# Mutating a minibinder against a BolA family regulator

A phenylalanine sits on a helix of the target, a BolA family transcriptional regulator from Gammaproteobacteria. Around it lies a site made of helices, loops and strands, with both hydrophobic and polar side chains. Every structure and effect described here is a prediction, and none rests on a binding measurement.

Target sequence: MALMSTERIAMIRERLNRAFAPDALEIIDESAKHAGHASAGGAGHFVVEIVSAAFADKNSIQRHRMIFAALDDIMHSEIHALSIKASTPGETGT

Starting minibinder, 64 residues: MTKEEALKIIIEEFEKLDPDNQGEIADFINAAQMFYIANGLGYDAMKEFLDELAEAYEEMKAAQ

Co-folded model of the target and the binder:
């Protein structure tokens, strides 16, 4: 089942909000860079930039695993690739 | 290539990284995901490589 880009972004946002209550969350659909057809038609490539205190004392590997786990139920169907930038508020300094 | 061959490559390259450079590690994980996808390896295999990276990371830290 394929969904529109905005619906896939909403699914990602809902899960990351629920799991991490982030201070900042940006989700960018980069599927168009990789497809010669409408971005709504295929599995997507998403870039996630997320800032959450939940990542405190977690190394980069743990943060990646936490985010994969939060998205586990949609990773096989809606997400082809997921580029992650995960930080804490202290790390962003903004 | 097989999952076992891909994992061996990823671990060998991971062990060359500075374990104190979290940005380098984050970039590496994103690149390793692309490498897995290019070789037809999906999300279940990626979960396994993350588990293996976590073990390798702990060994590198313990060796410091």

Each step makes one or two mutations in the template, meaning the best design so far. Mutated residues always belong to the binder.

## Step 1: N30->Q

N30, on binder helix 2, hydrogen bonds to target H64 and the backbone of I84, and rests against S83. With glutamine here, the design is less likely to bind, by the model. Q30 keeps the S83 contact but neither hydrogen bond, probably because the extra methylene carries its amide out of position.

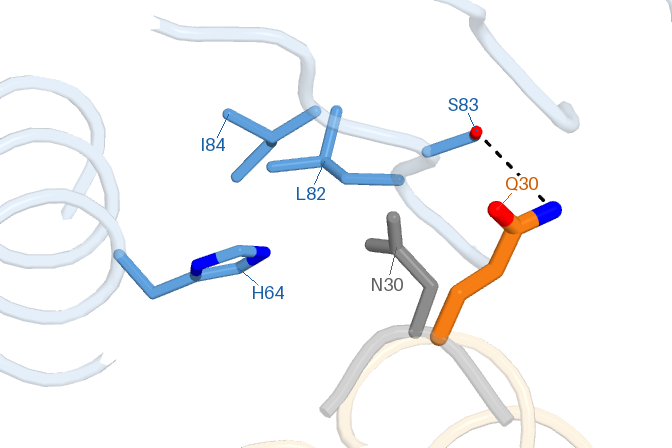
N30->Q beside target H64, L82, S83 and I84, with the old side chain gray, the new one orange and target residues blue. In every panel, a dashed line is a polar contact in that particular model; the text counts only contacts that most of the models share.

## Step 2: L50->S

L50, on helix 3, lies against target H64, R65 and F68, the phenylalanine introduced above. The model finds the serine variant less likely to bind. S50 only grazes target I61 and R65. Although binder I25 gains a contact with I61, serine seems too small and polar to cover the surface leucine did.

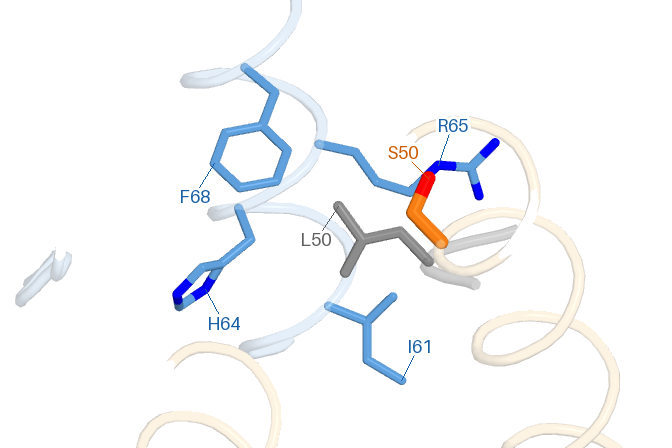
L50->S with target I61, H64, R65 and F68.

## Step 3: Y57->V

Farther along helix 3, Y57 covers target N59 and I61. Valine lowers the predicted likelihood of binding. V57 retains only the I61 contact, which suggests that the ring's longer reach is useful.

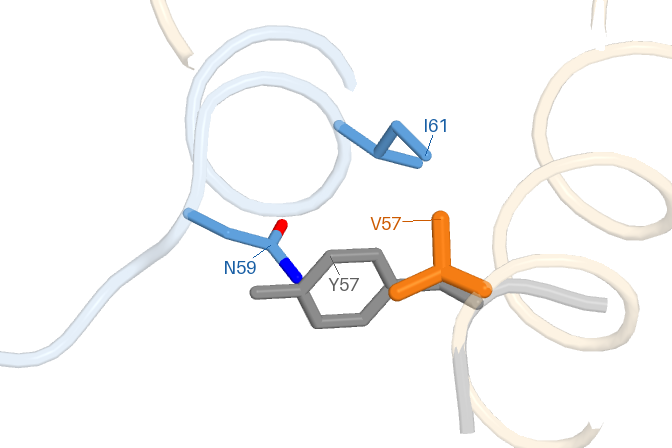
Y57->V next to target N59 and I61.

## Step 4: Q33->F and A54->N

Q33, on helix 2, touches target L82 and hydrogen bonds to its backbone, while A54, on helix 3, hardly reaches target I61 and R65. By the model, binding is about as likely as before, and the template stays.

F33 meets target F68, M75, A81 and L82, and N54 remains marginal. Elsewhere, binder M34 and M46 gain contacts while F14 and I37 each lose one. New packing may offset the lost hydrogen bond, though the two mutations cannot be judged separately.

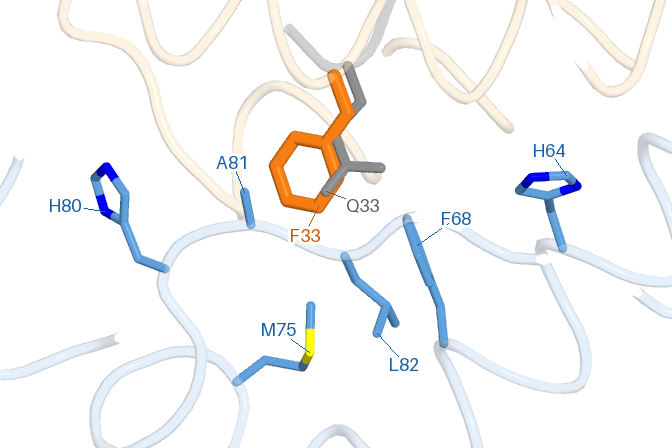
Q33->F among target F68, M75, A81 and L82.

## Step 5: Q33->K and L50->E

Charges replace Q33, which bonds to the backbone of target L82, and L50, which covers target H64, R65 and F68. The result is far less likely to bind, by the model. No reliable bound arrangement emerges, so there are no new contacts to read. The cost of burying charged groups is a plausible cause.

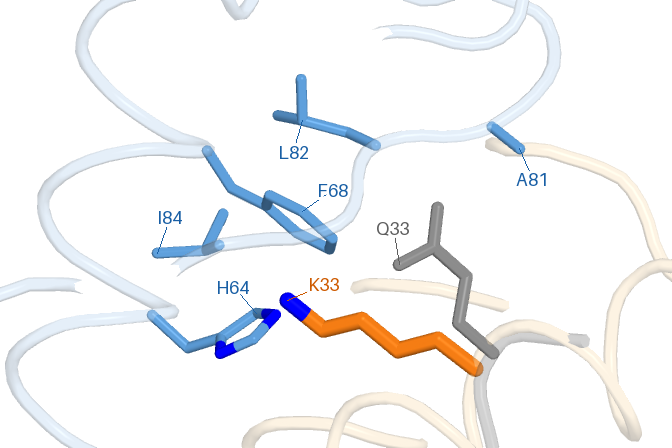
Q33->K, with the variant laid onto the template's pose, near target H64, F68, A81, L82 and I84.

## Step 6: I29->R and L50->M

I29, on helix 2, sits against target S60, I61 and H64, adjoining the H64, R65 and F68 patch under binder L50. Predicted binding becomes far less likely, and the binder cannot be placed with confidence. Methionine is a fairly conservative replacement, so the bulky, charged arginine is the chemical suspect, but neither is tested alone.

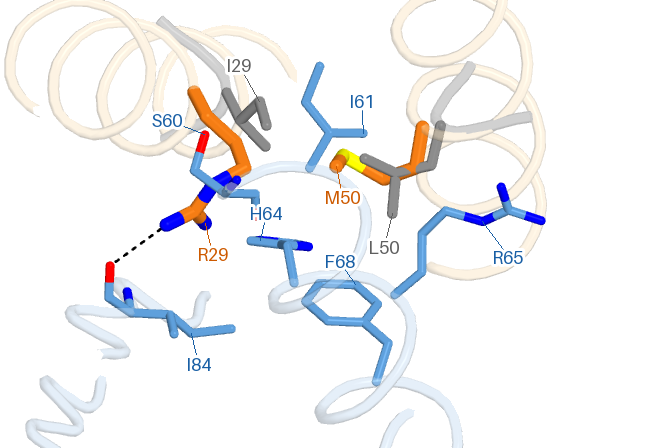
I29->R and L50->M with target S60, I61, H64, R65 and F68.

## Step 7: Y43->S and L50->Q

Y43, on helix 3, touches target F68, D72, M75 and H76, and hydrogen bonds to D72 and the F68 backbone. L50 contacts target H64, R65 and F68. The model rates this pair of mutations as making binding less likely.

S43 makes just a hydrogen bond to target H76. Q50 touches target R65 and F68, with a backbone hydrogen bond to R65. Among other losses, binder K47 no longer pairs with target D72. The new polar contacts apparently cannot replace what is removed.

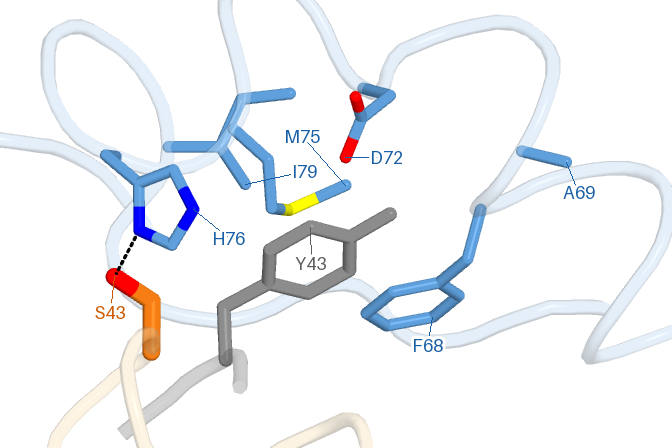
Y43->S facing target F68, D72, M75 and H76.

## Step 8: K47->Q and Y57->E

On helix 3, K47 forms a salt bridge with target D72, and Y57 leans on target N59 and I61. This variant is less likely to bind, by the model.

Q47 merely brushes target F68, while E57 hydrogen bonds to N59 and still touches I61. Binder Y43 also loses its hydrogen bonds and its packing against D72. Disruption around D72 may explain the result, though losing the ring at 57 could contribute.

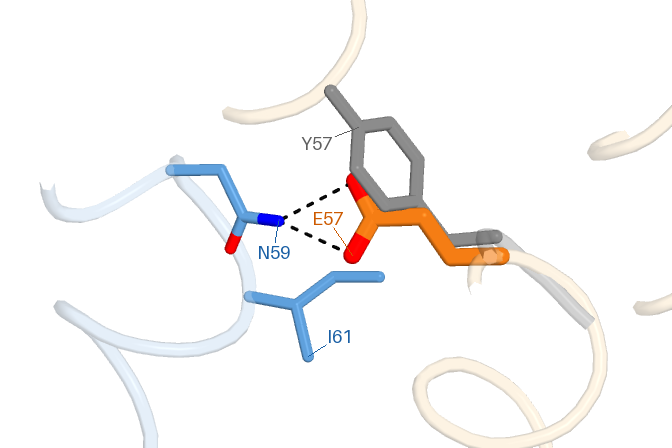
Y57->E beside target N59 and I61.

## Step 9: I29->N and L50->K

Between them, I29 and L50 cover target S60, I61, H64, R65 and F68. With asparagine and lysine in their places, the modelled likelihood of binding falls sharply, and no trustworthy complex is predicted. Polar groups here probably give up water without finding good partners in return.

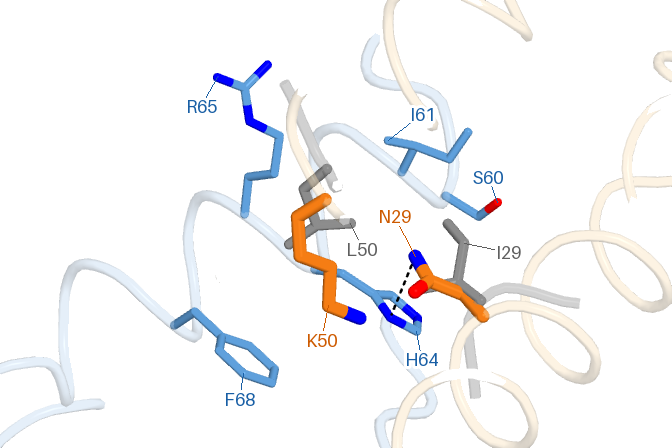
I29->N and L50->K with target S60, I61, H64, R65 and F68.

## Step 10: Q22->L and L53->V

Q22, on helix 2, touches target N59 and hydrogen bonds with S60 through both side-chain and backbone groups. L53, on helix 3, contacts target I61. The model makes this variant far less likely to bind and leaves its position uncertain. Leucine cannot reproduce the amide's hydrogen bonds, and valine may fall short of I61, so either or both could be responsible.

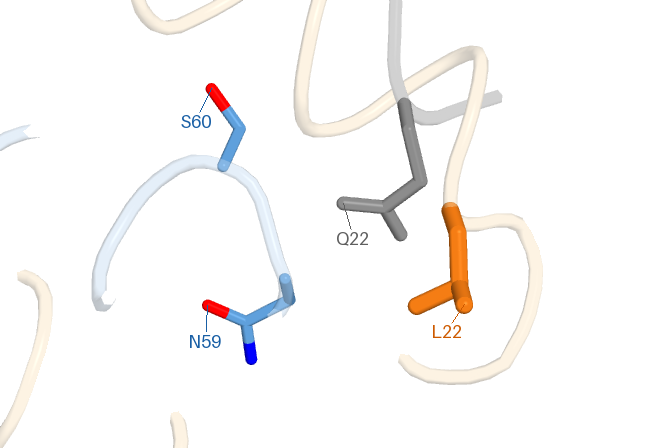
Q22->L near target N59 and S60.

## Step 11: A54->L

A54, on helix 3, makes only glancing contact with target I61 and R65. With leucine, the design is more likely to bind, by the model, and it replaces the starting design as the template.

L54 packs against target I61, Q62 and R65, and binder I25 now reaches I61 too. Leucine seems to fill space that alanine, and the asparagine of step 4, leave open. Even glutamine and arginine offer a surface for such packing, along the carbon chains below their polar tips.

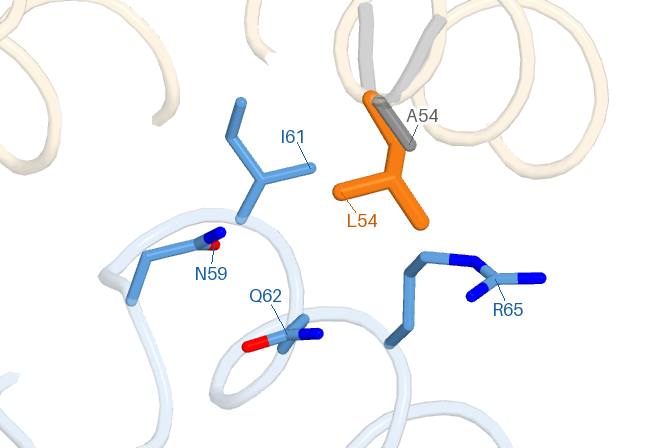
A54->L with target N59, I61, Q62 and R65.

## Step 12: N30->V

In this template, N30 touches target S83 and hydrogen bonds to the I84 backbone. Binding is predicted to be less likely with valine. V30 scarcely meets either residue, and binder Q33 and I37 lose packing along target H80 to L82. Together with step 1, this suggests that the strand calls for both the polarity and the length of asparagine.

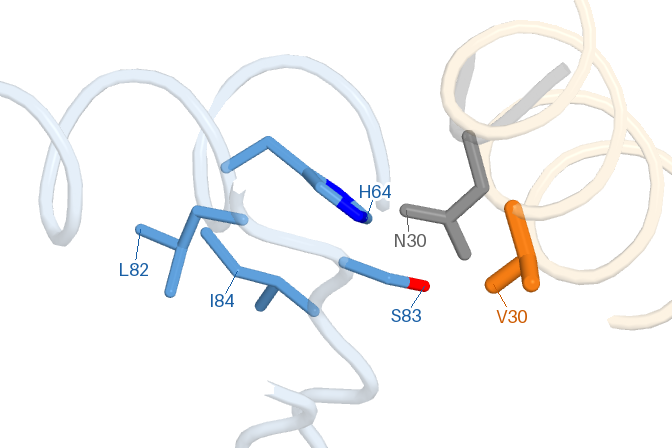
N30->V alongside target H64, L82, S83 and I84.

## Step 13: L7->A and A26->G

L7, on helix 1, has no consistent target contact, and A26, on helix 2, just skims target S60. The model judges the double mutant more likely to bind, so both mutations enter the template.

A7 remains out of contact, G26 lightly touches target S60 and H64, and binder M46 gains packing against target F68. Smaller side chains might let the helices settle differently, but the contacts do not establish a cause or show which mutation matters.

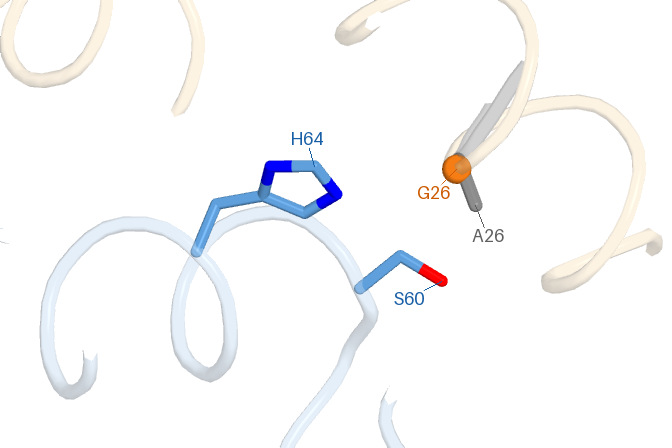
A26->G near target S60 and H64.

## Step 14: Y36->F

Y36, on helix 2, makes no lasting contact with the target. Removing its hydroxyl leaves the predicted likelihood of binding essentially unchanged, and the template keeps tyrosine. F36 is also out of contact, and although binder M34 loses touch with target H45, the hydroxyl appears to matter little.

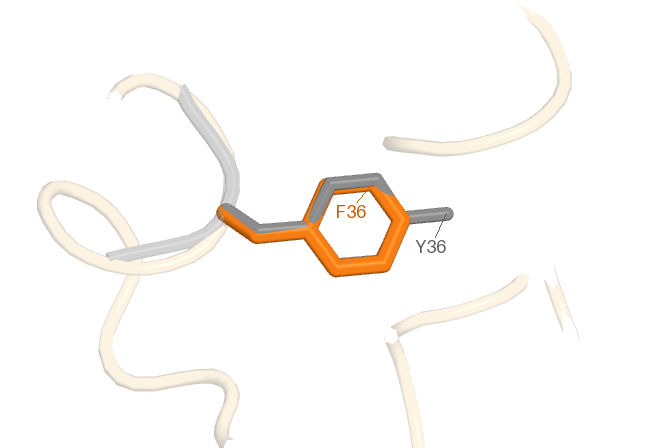
Y36->F, with no target residue close enough to draw.

## Step 15: Y43->R

Y43 spans target F68, D72, M75 and H76, hydrogen bonding to the first two. Arginine makes the design far less likely to bind, by the model. R43 touches only M75 and H76, and forms no salt bridge with D72 despite their opposite charges. This position probably depends on tyrosine's combination of a broad ring and a well-placed hydroxyl.

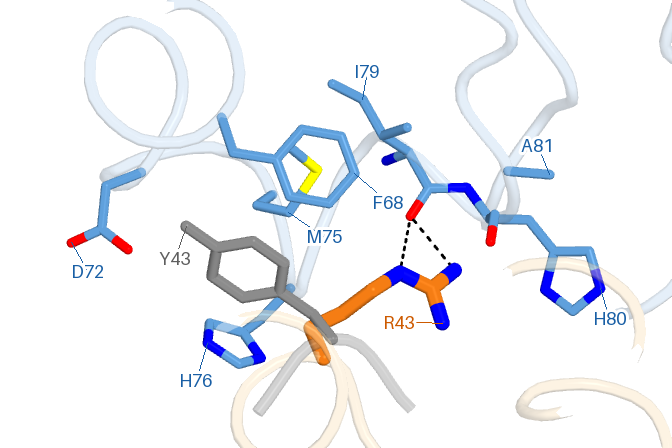
Y43->R with target F68, D72, M75 and H76.

## Step 16: L50->Y

Tyrosine replaces the leucine lying against target H64, R65 and F68. In the model, binding becomes far less likely. Y50 touches the same residues, but binder M46 loses target F68 and binder L54 loses target R65, while I29 gains a contact with target S60. The larger ring may crowd its neighbours away from the target even as it keeps its own contacts.

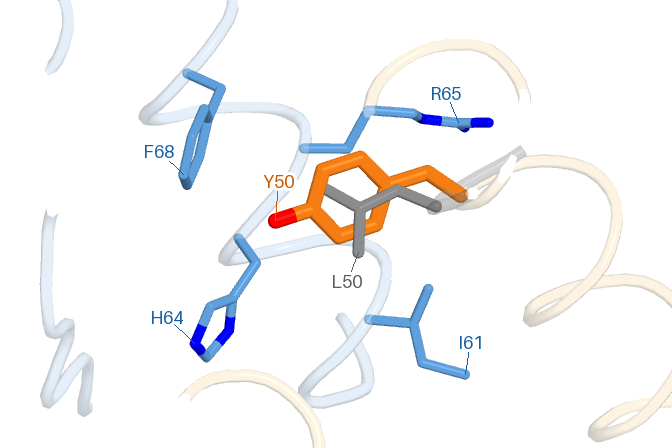
L50->Y against target I61, H64, R65 and F68.

## Step 17: L50->R

The same leucine, over target H64, R65 and F68, now becomes arginine. The predicted chance of binding drops steeply. R50 keeps R65 and F68 but loses H64. Binder Y43 loses its bond to the F68 backbone and its packing with D72, and binder M46 leaves F68. A long, positive side chain beside target R65 probably fits poorly in both shape and charge.

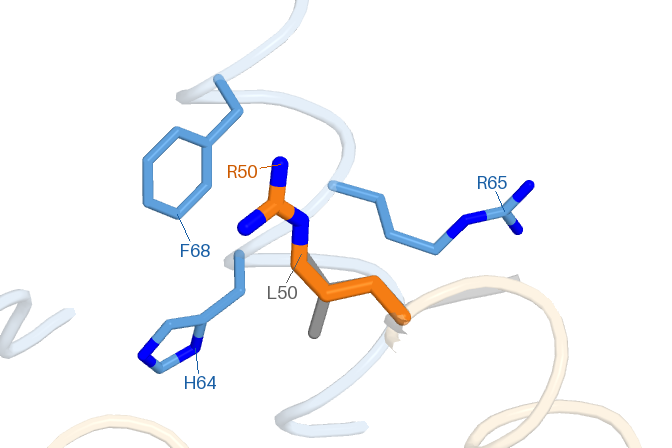
L50->R beside target H64, R65 and F68.

## Step 18: I29->V and M46->E

I29 contacts target I61 and H64, and M46, on helix 3, rests on target F68. Together, these mutations leave the design far less likely to bind, by the model.

V29 keeps only H64, E46 hardly reaches F68, and binder Y43 loses packing with target D72. Thinner hydrophobic cover and a carboxylate near the F68 ring could both contribute.

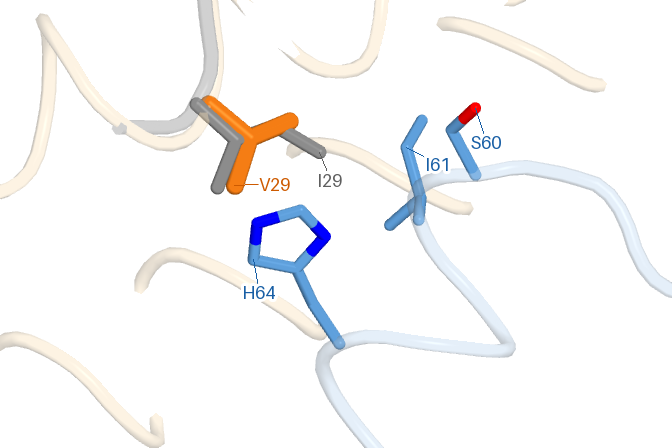
I29->V with target S60, I61 and H64.

## Step 19: F49->L

F49, on helix 3, has no persistent contact with the target. The leucine variant is more likely to bind, by the model, and becomes the template. L49 does not engage the target either, so contacts leave the gain unexplained. Altered packing within the binder is one possibility.

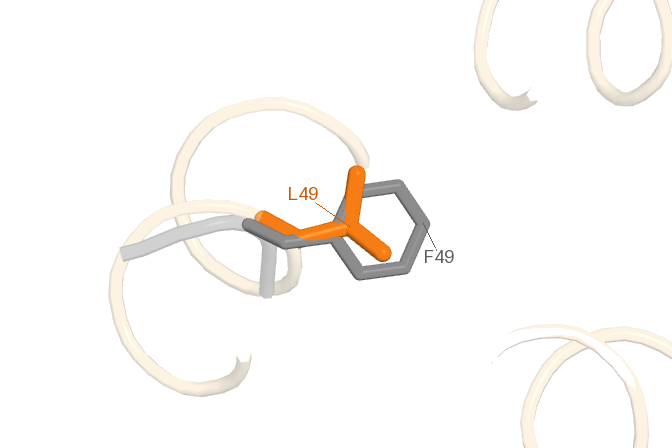
F49->L, with no target residue near enough to show.

## The resulting design

The best design carries L7->A, A26->G, F49->L and A54->L. By the model, it is far more likely to bind than the starting design, and its interface is predicted with confidence.

Final sequence: MTKEEAAKIIIEEFEKLDPDNQGEIGDFINAAQMFYIANGLGYDAMKELLDELLEAYEEMKAAQ

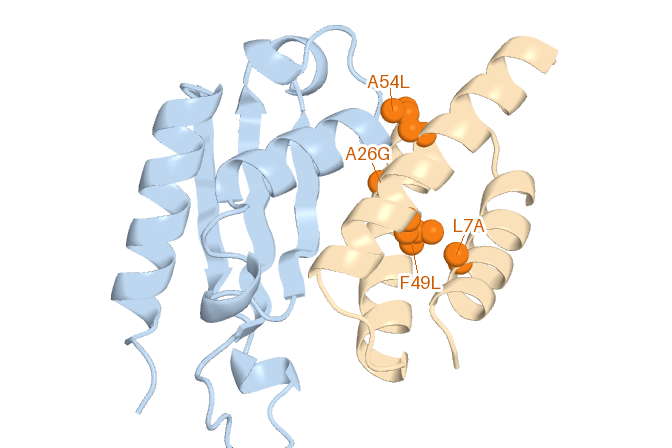
The whole final complex, with the target pale blue, the binder pale orange and side chains that differ from the start as orange spheres.

## What this target wants from a binder

The predictions favor hydrophobic cover along the target helix bearing I61, H64, R65 and F68. Binder I29, L50 and L54 supply it, alongside F14, I25, M46 and L53. At 50, leucine outperforms serine and, by a wide margin, tyrosine and arginine. Leucine is preferred to alanine at 54, and tyrosine to valine at 57. Support for I29, M46 and L53 comes only from paired mutations.

Around that core, the predictions favor precisely placed polar groups: asparagine at 30 for the backbone of target I84, and tyrosine at 43 for target F68 and D72. The design also keeps hydrogen bonds from Q22 to target S60 and from Q33 to target L82, and salt bridges from K47 to target D72 and from D51 to target R65. None of these is tested alone, and phenylalanine at 33 is tolerated in one pairing.

The changes to avoid, by the model, are putting charged or polar groups into the hydrophobic patch, oversizing position 50, and replacing N30 or Y43 with side chains that cannot make their hydrogen bonds. Positions with little or no target contact also deserve attention, since the predictions favor leucine at 49 and the combination of alanine at 7 with glycine at 26.